# Mutating a minibinder against a lipocalin-like protein

A tryptophan sits in a run of aromatic residues along one strand of the target, a lipocalin-like domain-containing protein from a Marinimicrobia bacterium. The binder facing it has 79 residues and three helices. All structures and outcomes here are computed from modelled complexes, not measured.

Target sequence: MRVVNGNWLMVACMLIFWNCVGPEDPIDGLLDDLPAVVNTVDAFTFNLKGNNYSFEEEYTLSMKPDSNSVLTTSLIVTNWSGNDTSRIFMMNSGDTTYSWFQITGNLTYSSIDSLTADAKYYPTKLLFEGIGFSGIMQFSLFKK

Starting binder: MKKEEREKIIEKVEKIKPKFYKEIYKELKDELLAKFSKEEINQQINRGLFFLLSFDKDDSPAEILEKLKKIMKEEIKNR

In silico complex, binder last:
Amino acid sequence: MRVVNGNWLMVACMLIFWNCVGPEDPIDGLLDDLPAVVNTVDAFTFNLKGNNYSFEEEYTLSMKPDSNSVLTTSLIVTNWSGNDTSRIFMMNSGDTTYSWFQITGNLTYSSIDSLTADAKYYPTKLLFEGIGFSGIMQFSLFKK
Amino acid sequence: MKKEEREKIIEKVEKIKPKFYKEIYKELKDELLAKFSKEEINQQINRGLFFLLSFDKDDSPAEILEKLKKIMKEEIKNR
């Protein structure tokens, strides 16, 4: 009868060096002319501190809304010192704009939208059209 | 929607908005101002008109106004 001593491989070499290098955590917290974007299945945020910032950027949203979803939109602009109009366009899966925001000054806006079966109102893309934007903009779209 | 089409609709929104703003206020002013700033109301009307001119192109001005009132009432309810 053989006695087998238990061997264990010391799995100490399974050290996956996952460097948890988090994003730099800005205190206030934006760098000039460098948008901070979060794009998850439940949230899209686009935050910009601009100094005569002219840029056009399109974002494909990670969220997958359906007829039971509730969307919360927030747009806050502070410290406005621009002279031109910047815009945000909301587009559906057909690449058709169904909603729009015009930025001509300081602004606080929010809305809550309960979706229906009509998918032409489902956000799929967001386009920021920056034209000499100066100030701080905080845009949020949350899906519940 | 192409950029040129978007700009045409925005231009039409700006042209017609003063009359629609006035008609919305006749019915909903107190309810809107109880919950929203004037700038929020302006954005709601901009978005509503842009939407209606984009998707209900054959609607009469009266039909557009009734649909806009419905949209604005839903904004009030959801606040």

The tryptophan is target W100. Mutations are always in the binder, and the residues they contact belong to the target. Each mutant is built from, and compared with, the best design so far, called the baseline.

## K2->S and F51->S

K2, in the binder's opening loop, has no steady contact, while F51 in helix 2 rests against target Y98 and Y121. What happens when both become serine?

Result: The mutant scores below the baseline and is dropped. It cannot be placed reliably on the target, and the effects of the two mutations cannot be separated.

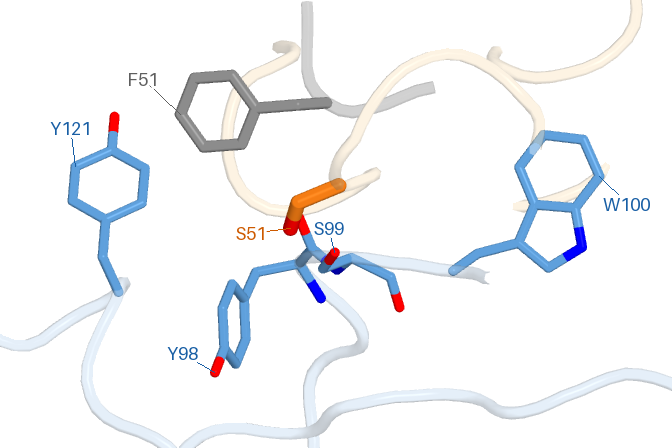
F51->S near target Y98 and Y121, overlaid on the earlier pose, with the old side chain gray, the new one orange and target residues blue. Dashes in these pictures mark polar contacts in a single prediction; the description keeps to bonds found in a majority of the models.

## F50->M

F50 in helix 2 lies against target T97 and W100. How does methionine compare?

Result: The modelled interaction gets much stronger, and M50 is kept. It retains both contacts and adds S99, while binder N46 and S54 gain hydrogen bonds to target Q102 and the T97 backbone. A flexible side chain probably lets the helix settle better against the strand.

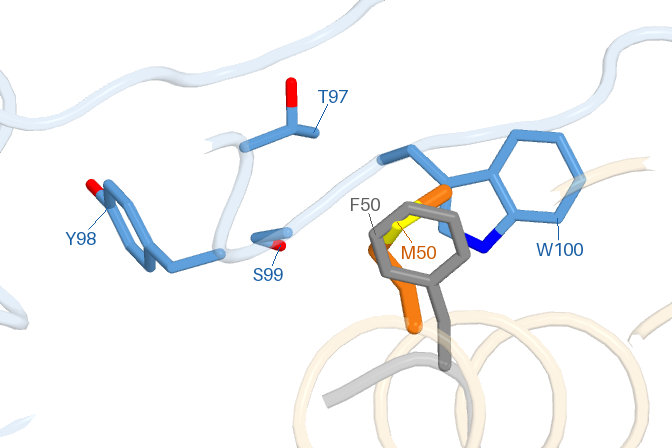
F50->M beside target T97, Y98, S99 and W100.

## E39->F

E39 in helix 2 touches target L107. What does an aromatic ring do beside this leucine?

Result: The calculation strongly disfavors it, so E39 stays. No dependable pose emerges to explain why, though the ring may be too bulky.

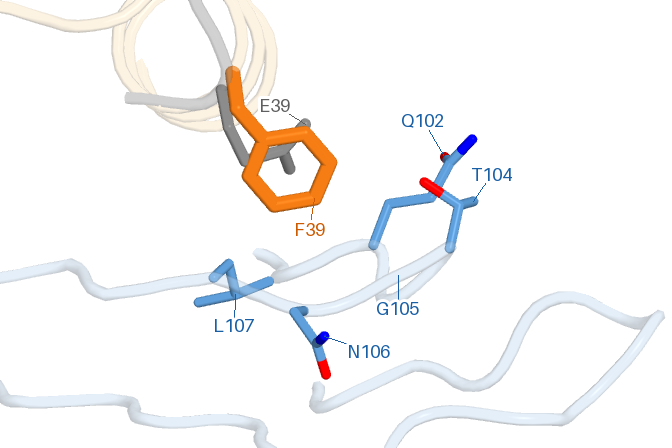
E39->F near target Q102, N106 and L107.

## F55->Q

F55 in helix 2 nestles against target T96, Y98 and K120. How does glutamine fare there?

Result: It scores far below the baseline and is discarded. The binder's placement becomes uncertain, plausibly because an amide cannot replace the ring's broad nonpolar surface.

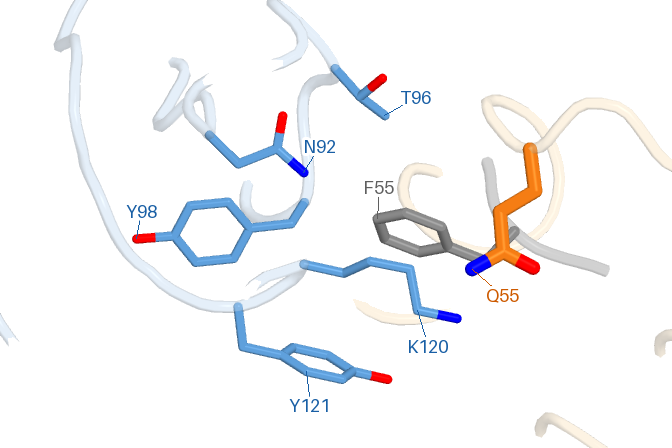
F55->Q among target T96, Y98, K120 and Y121.

## R47->M

R47 in helix 2 hydrogen-bonds to target S99, Y109 and S111 and forms a salt bridge with D113. What follows from a long but uncharged replacement?

Result: The modelled interaction gets much weaker, and R47 remains. No trustworthy pose is found. Methionine lacks arginine's charge and hydrogen-bond donors, a likely cause.

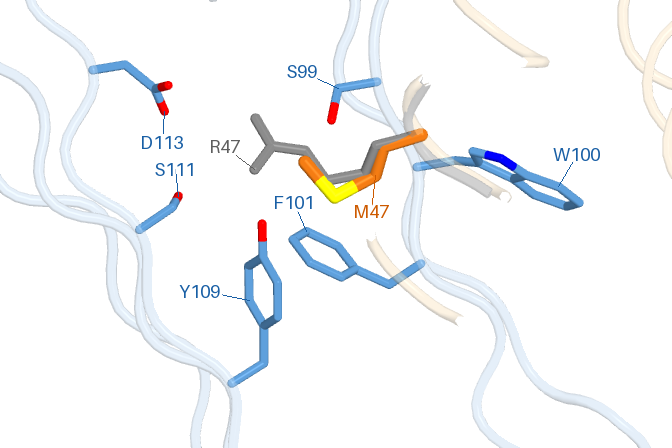
R47->M, overlaid on the earlier pose, near target S99, Y109, S111 and D113.

## F51->S

In the baseline carrying M50, F51 leans on target Y121. What does serine do here as the only mutation?

Result: The calculation strongly favors it, and S51 joins the baseline. It touches Y98, and their backbones form a hydrogen bond, suggesting that a small side chain allows a closer approach. The earlier mutant with S51 also had S2 and F50, so either could account for the different outcome.

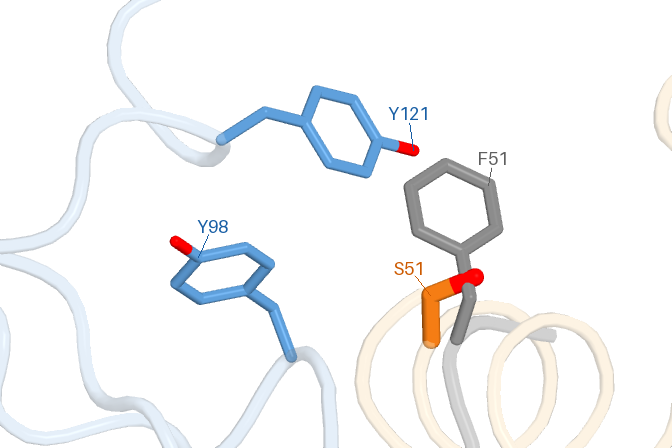
F51->S beside target Y98 and Y121.

## F55->S

F55 now contacts target T96, Y98, K120 and Y121. How does a small side chain fare at this position?

Result: This mutant scores far below the baseline, which keeps F55. S55 hydrogen-bonds to K120 but gives up the ring's packing, and binder R47 stops packing against target F101 and Y109. As with glutamine, polarity seems a poor exchange for nonpolar surface.

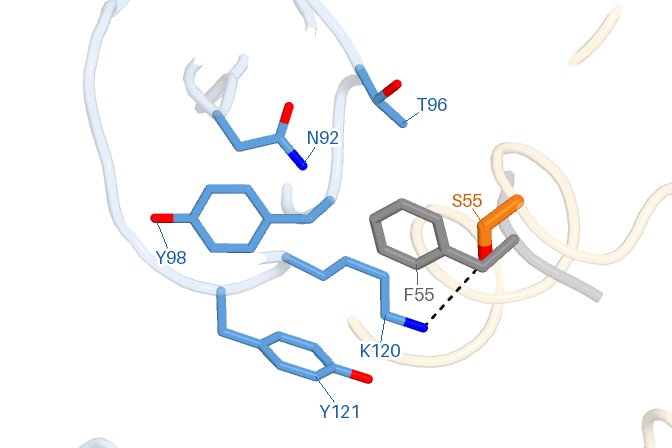
F55->S among target T96, Y98, K120 and Y121.

## L68->A

L68 in helix 3 makes no steady contact with the target. What is the effect of shortening it?

Result: The modelled interaction weakens sharply, and L68 is retained. The pose shifts, and binder M1 loses its hold on target D95 and T96, despite new hydrogen bonds elsewhere to S99, W100 and Q102. A68 makes no steady contact either, so leucine may act by supporting the binder's fold.

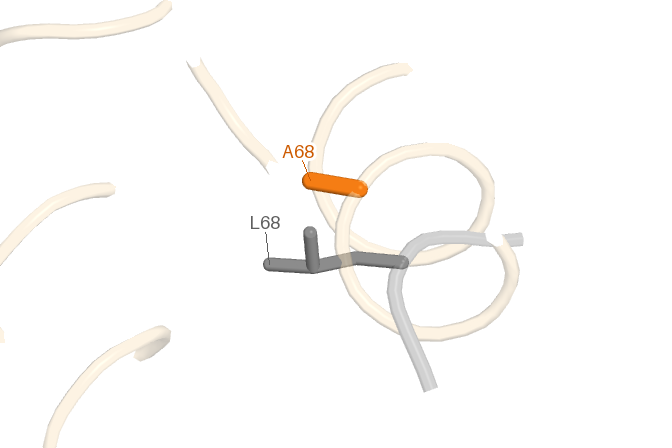
L68->A, with the old binder overlaid on the new pose and no target residue near enough to draw.

## R47->I and M50->Y

R47 hydrogen-bonds to target S99, Y109 and S111 and lies against F101 and Y109. M50 covers T97 through W100. What happens with isoleucine and tyrosine in their places?

Result: The pair is heavily disfavored by the calculation and is dropped. The pose is unreliable. Losing R47's polar bonds and crowding position 50 are both plausible causes.

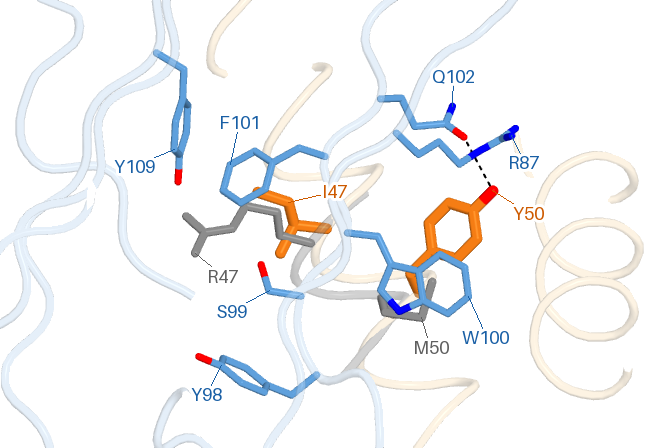
R47->I and M50->Y near target Y98, S99, W100, F101 and Y109.

## Q43->L

Q43 in helix 2 hydrogen-bonds to the backbone of target Q102 and touches Y109. How does a nonpolar side chain of similar size compare?

Result: Leucine scores below the baseline, so Q43 stays. L43 packs against L107 and Y109 but cannot make the hydrogen bond, and binder V13 loses its packing on W100. The polar bond appears to be worth more than the added packing.

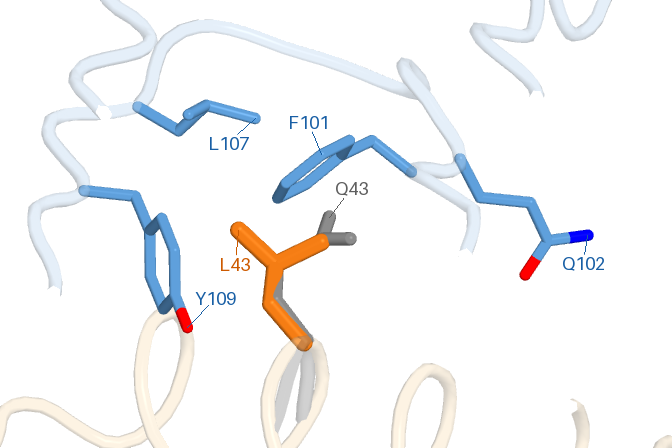
Q43->L near target Q102, L107 and Y109.

## R6->H and R79->Y

R6 in helix 1 lies across target F89 and T97, while R79, at the binder's end, only grazes S110. What comes of replacing both arginines?

Result: The modelled interaction gets far weaker, and neither mutation is kept. No convincing pose remains. Histidine may lack R6's reach, but Y79 could also be responsible.

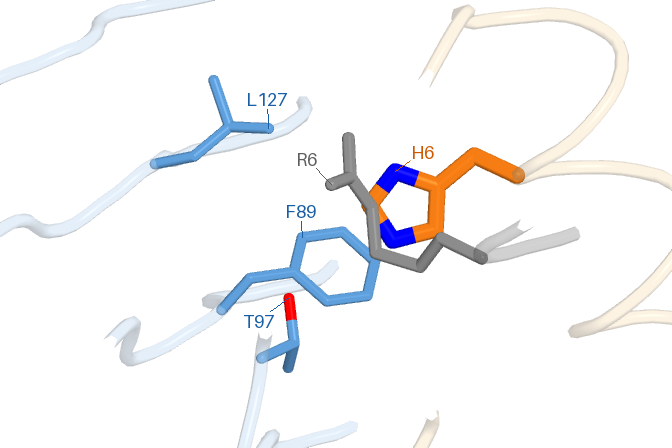
R6->H near target F89, T97 and L127.

## K38->E and S54->A

Both positions are in helix 2. K38 has no steady contact, and S54 hydrogen-bonds to the backbone of target T97. How do a charge reversal and the removal of a hydroxyl play out?

Result: The mutant scores above the baseline and replaces it. E38 has no steady contact, and A54 just brushes T96 and T97. Binder M1 loses a hydrogen bond to target D95, and binder K3 its salt bridge with target E56. The contacts do not explain the gain, and neither mutation can be credited alone.

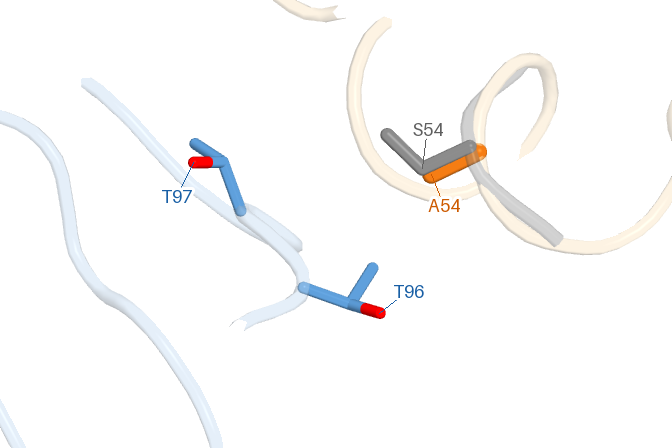
S54->A beside target T96 and T97.

## Q44->K and A54->L

In helix 2, Q44 lightly touches target Y109, and A54 skims T96 and T97. What do larger side chains do?

Result: The mutant scores about level with the baseline, which stands. K44 packs against Y109 and hydrogen-bonds to the S110 backbone, while L54 makes only glancing contact. Binder R6, R47 and S51 lose hydrogen bonds to target T97, S111 and Y98, respectively, so gains and losses may cancel.

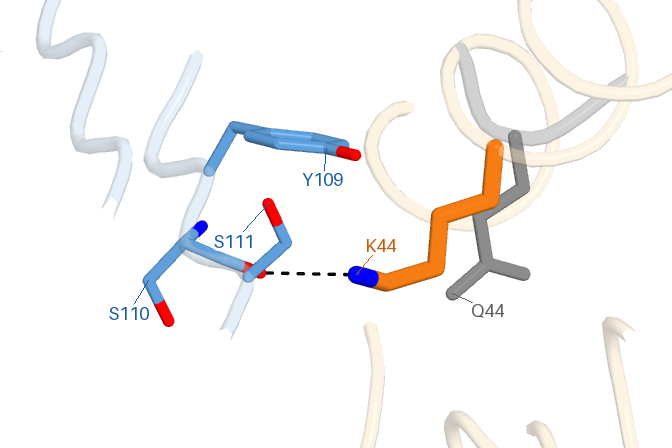
Q44->K near target Y109, S110 and S111.

## V13->I and E75->K

V13 in helix 1 scarcely reaches target W100, and E75 in helix 3 sits near the like-charged D113. What happens with isoleucine and lysine?

Result: The modelled interaction gets stronger, and both are carried forward. I13 packs against W100, and K75 forms a salt bridge with D113 and a hydrogen bond to S111. Binder R47 loses its bond to S111, while binder Q44 gains one to Y109. Better packing and charge pairing may each help, but their shares are unknown.

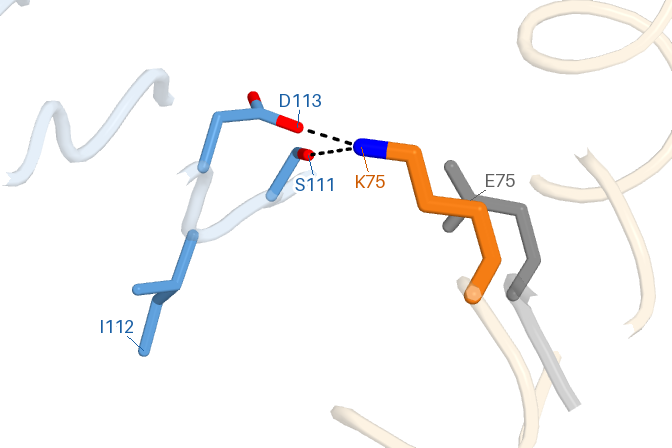
E75->K beside target S111, I112 and D113.

## M1->L and M50->I

M1 makes a backbone hydrogen bond with target D95 and touches T96 and T97. M50 runs along T97 through W100. How do branched side chains compare?

Result: The pair scores far below the baseline and is set aside. The pose is uncertain. Isoleucine may be too stiff to follow the strand, though L1 could also be the cause.

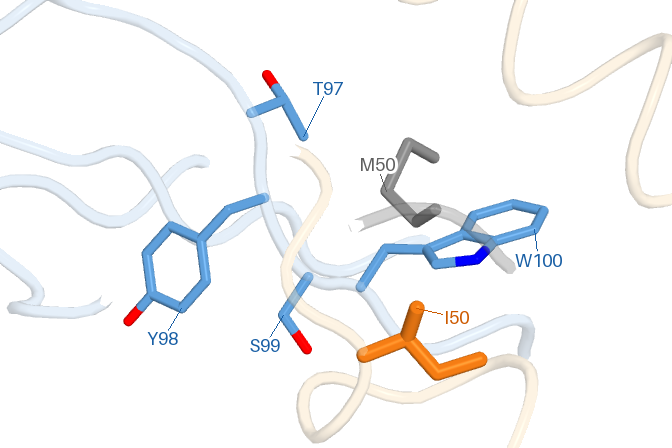
M50->I, overlaid on the earlier pose, along target T97, Y98, S99 and W100.

## E40->K and M50->F

E40 in helix 2 rests on target Y109, and M50 spans T97 through W100. What follows when one reverses charge and the other returns to phenylalanine?

Result: The calculation strongly disfavors this mutant, leaving the baseline unchanged. It has no reliable pose. That fits the earlier preference for methionine over phenylalanine, but K40 may contribute.

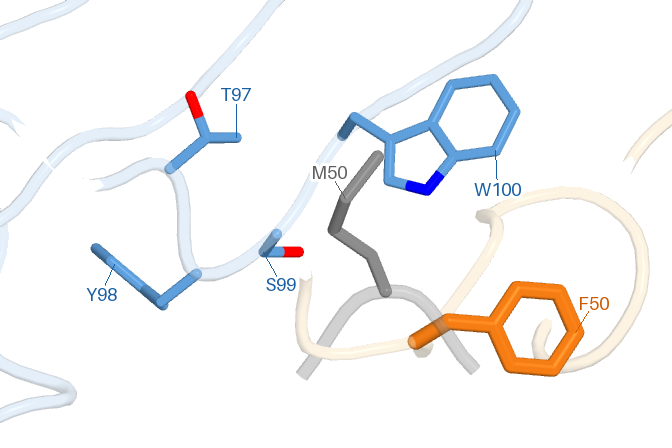
M50->F along target T97, Y98, S99 and W100.

## What the target wants

The best design carries V13->I, K38->E, F50->M, F51->S, S54->A and E75->K. It scores far above the starting binder, and its interface is predicted with confidence.

Final binder: MKKEEREKIIEKIEKIKPKFYKEIYKELKDELLAKFSEEEINQQINRGLMSLLAFDKDDSPAEILEKLKKIMKEKIKNR

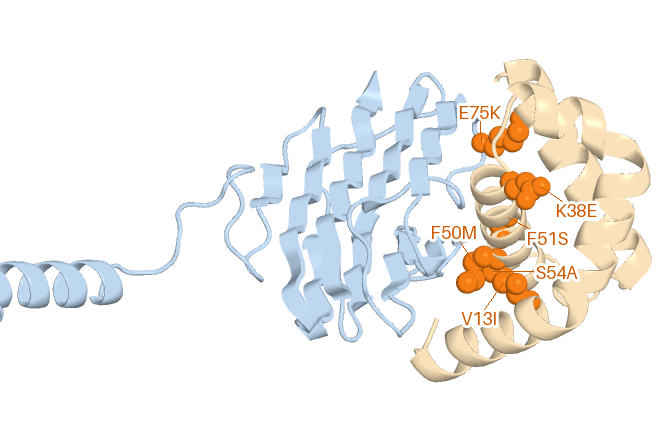
The whole final complex, with the target pale blue, the binder pale orange and side chains that differ from the start as orange spheres.

The predictions favor an interface centered on helix 2. They prefer flexible methionine at binder position 50, along target T97 through W100, and a small serine at 51, where the backbone bonds to Y98. Position 55 suits an aromatic ring against T96, Y98, K120 and Y121. Arginine at 47 and glutamine at 43 supply hydrogen bonds, the former to S99 and Y109 and the latter to the Q102 backbone.

Around this center, binder M1 and R6 contact target T97, and binder I10 and I13 flank W100. Lysine at 75 complements target D113, although it is favored only as tested with I13. Likewise, E38 and A54 are supported only as a pair.

The calculations argue against polar replacements for F55, nonpolar ones for Q43 or R47, and phenylalanine at 39. Rings or branching at 50 also look unpromising, though only phenylalanine is compared with methionine in isolation. They also favor keeping L68, which appears to matter without touching the target.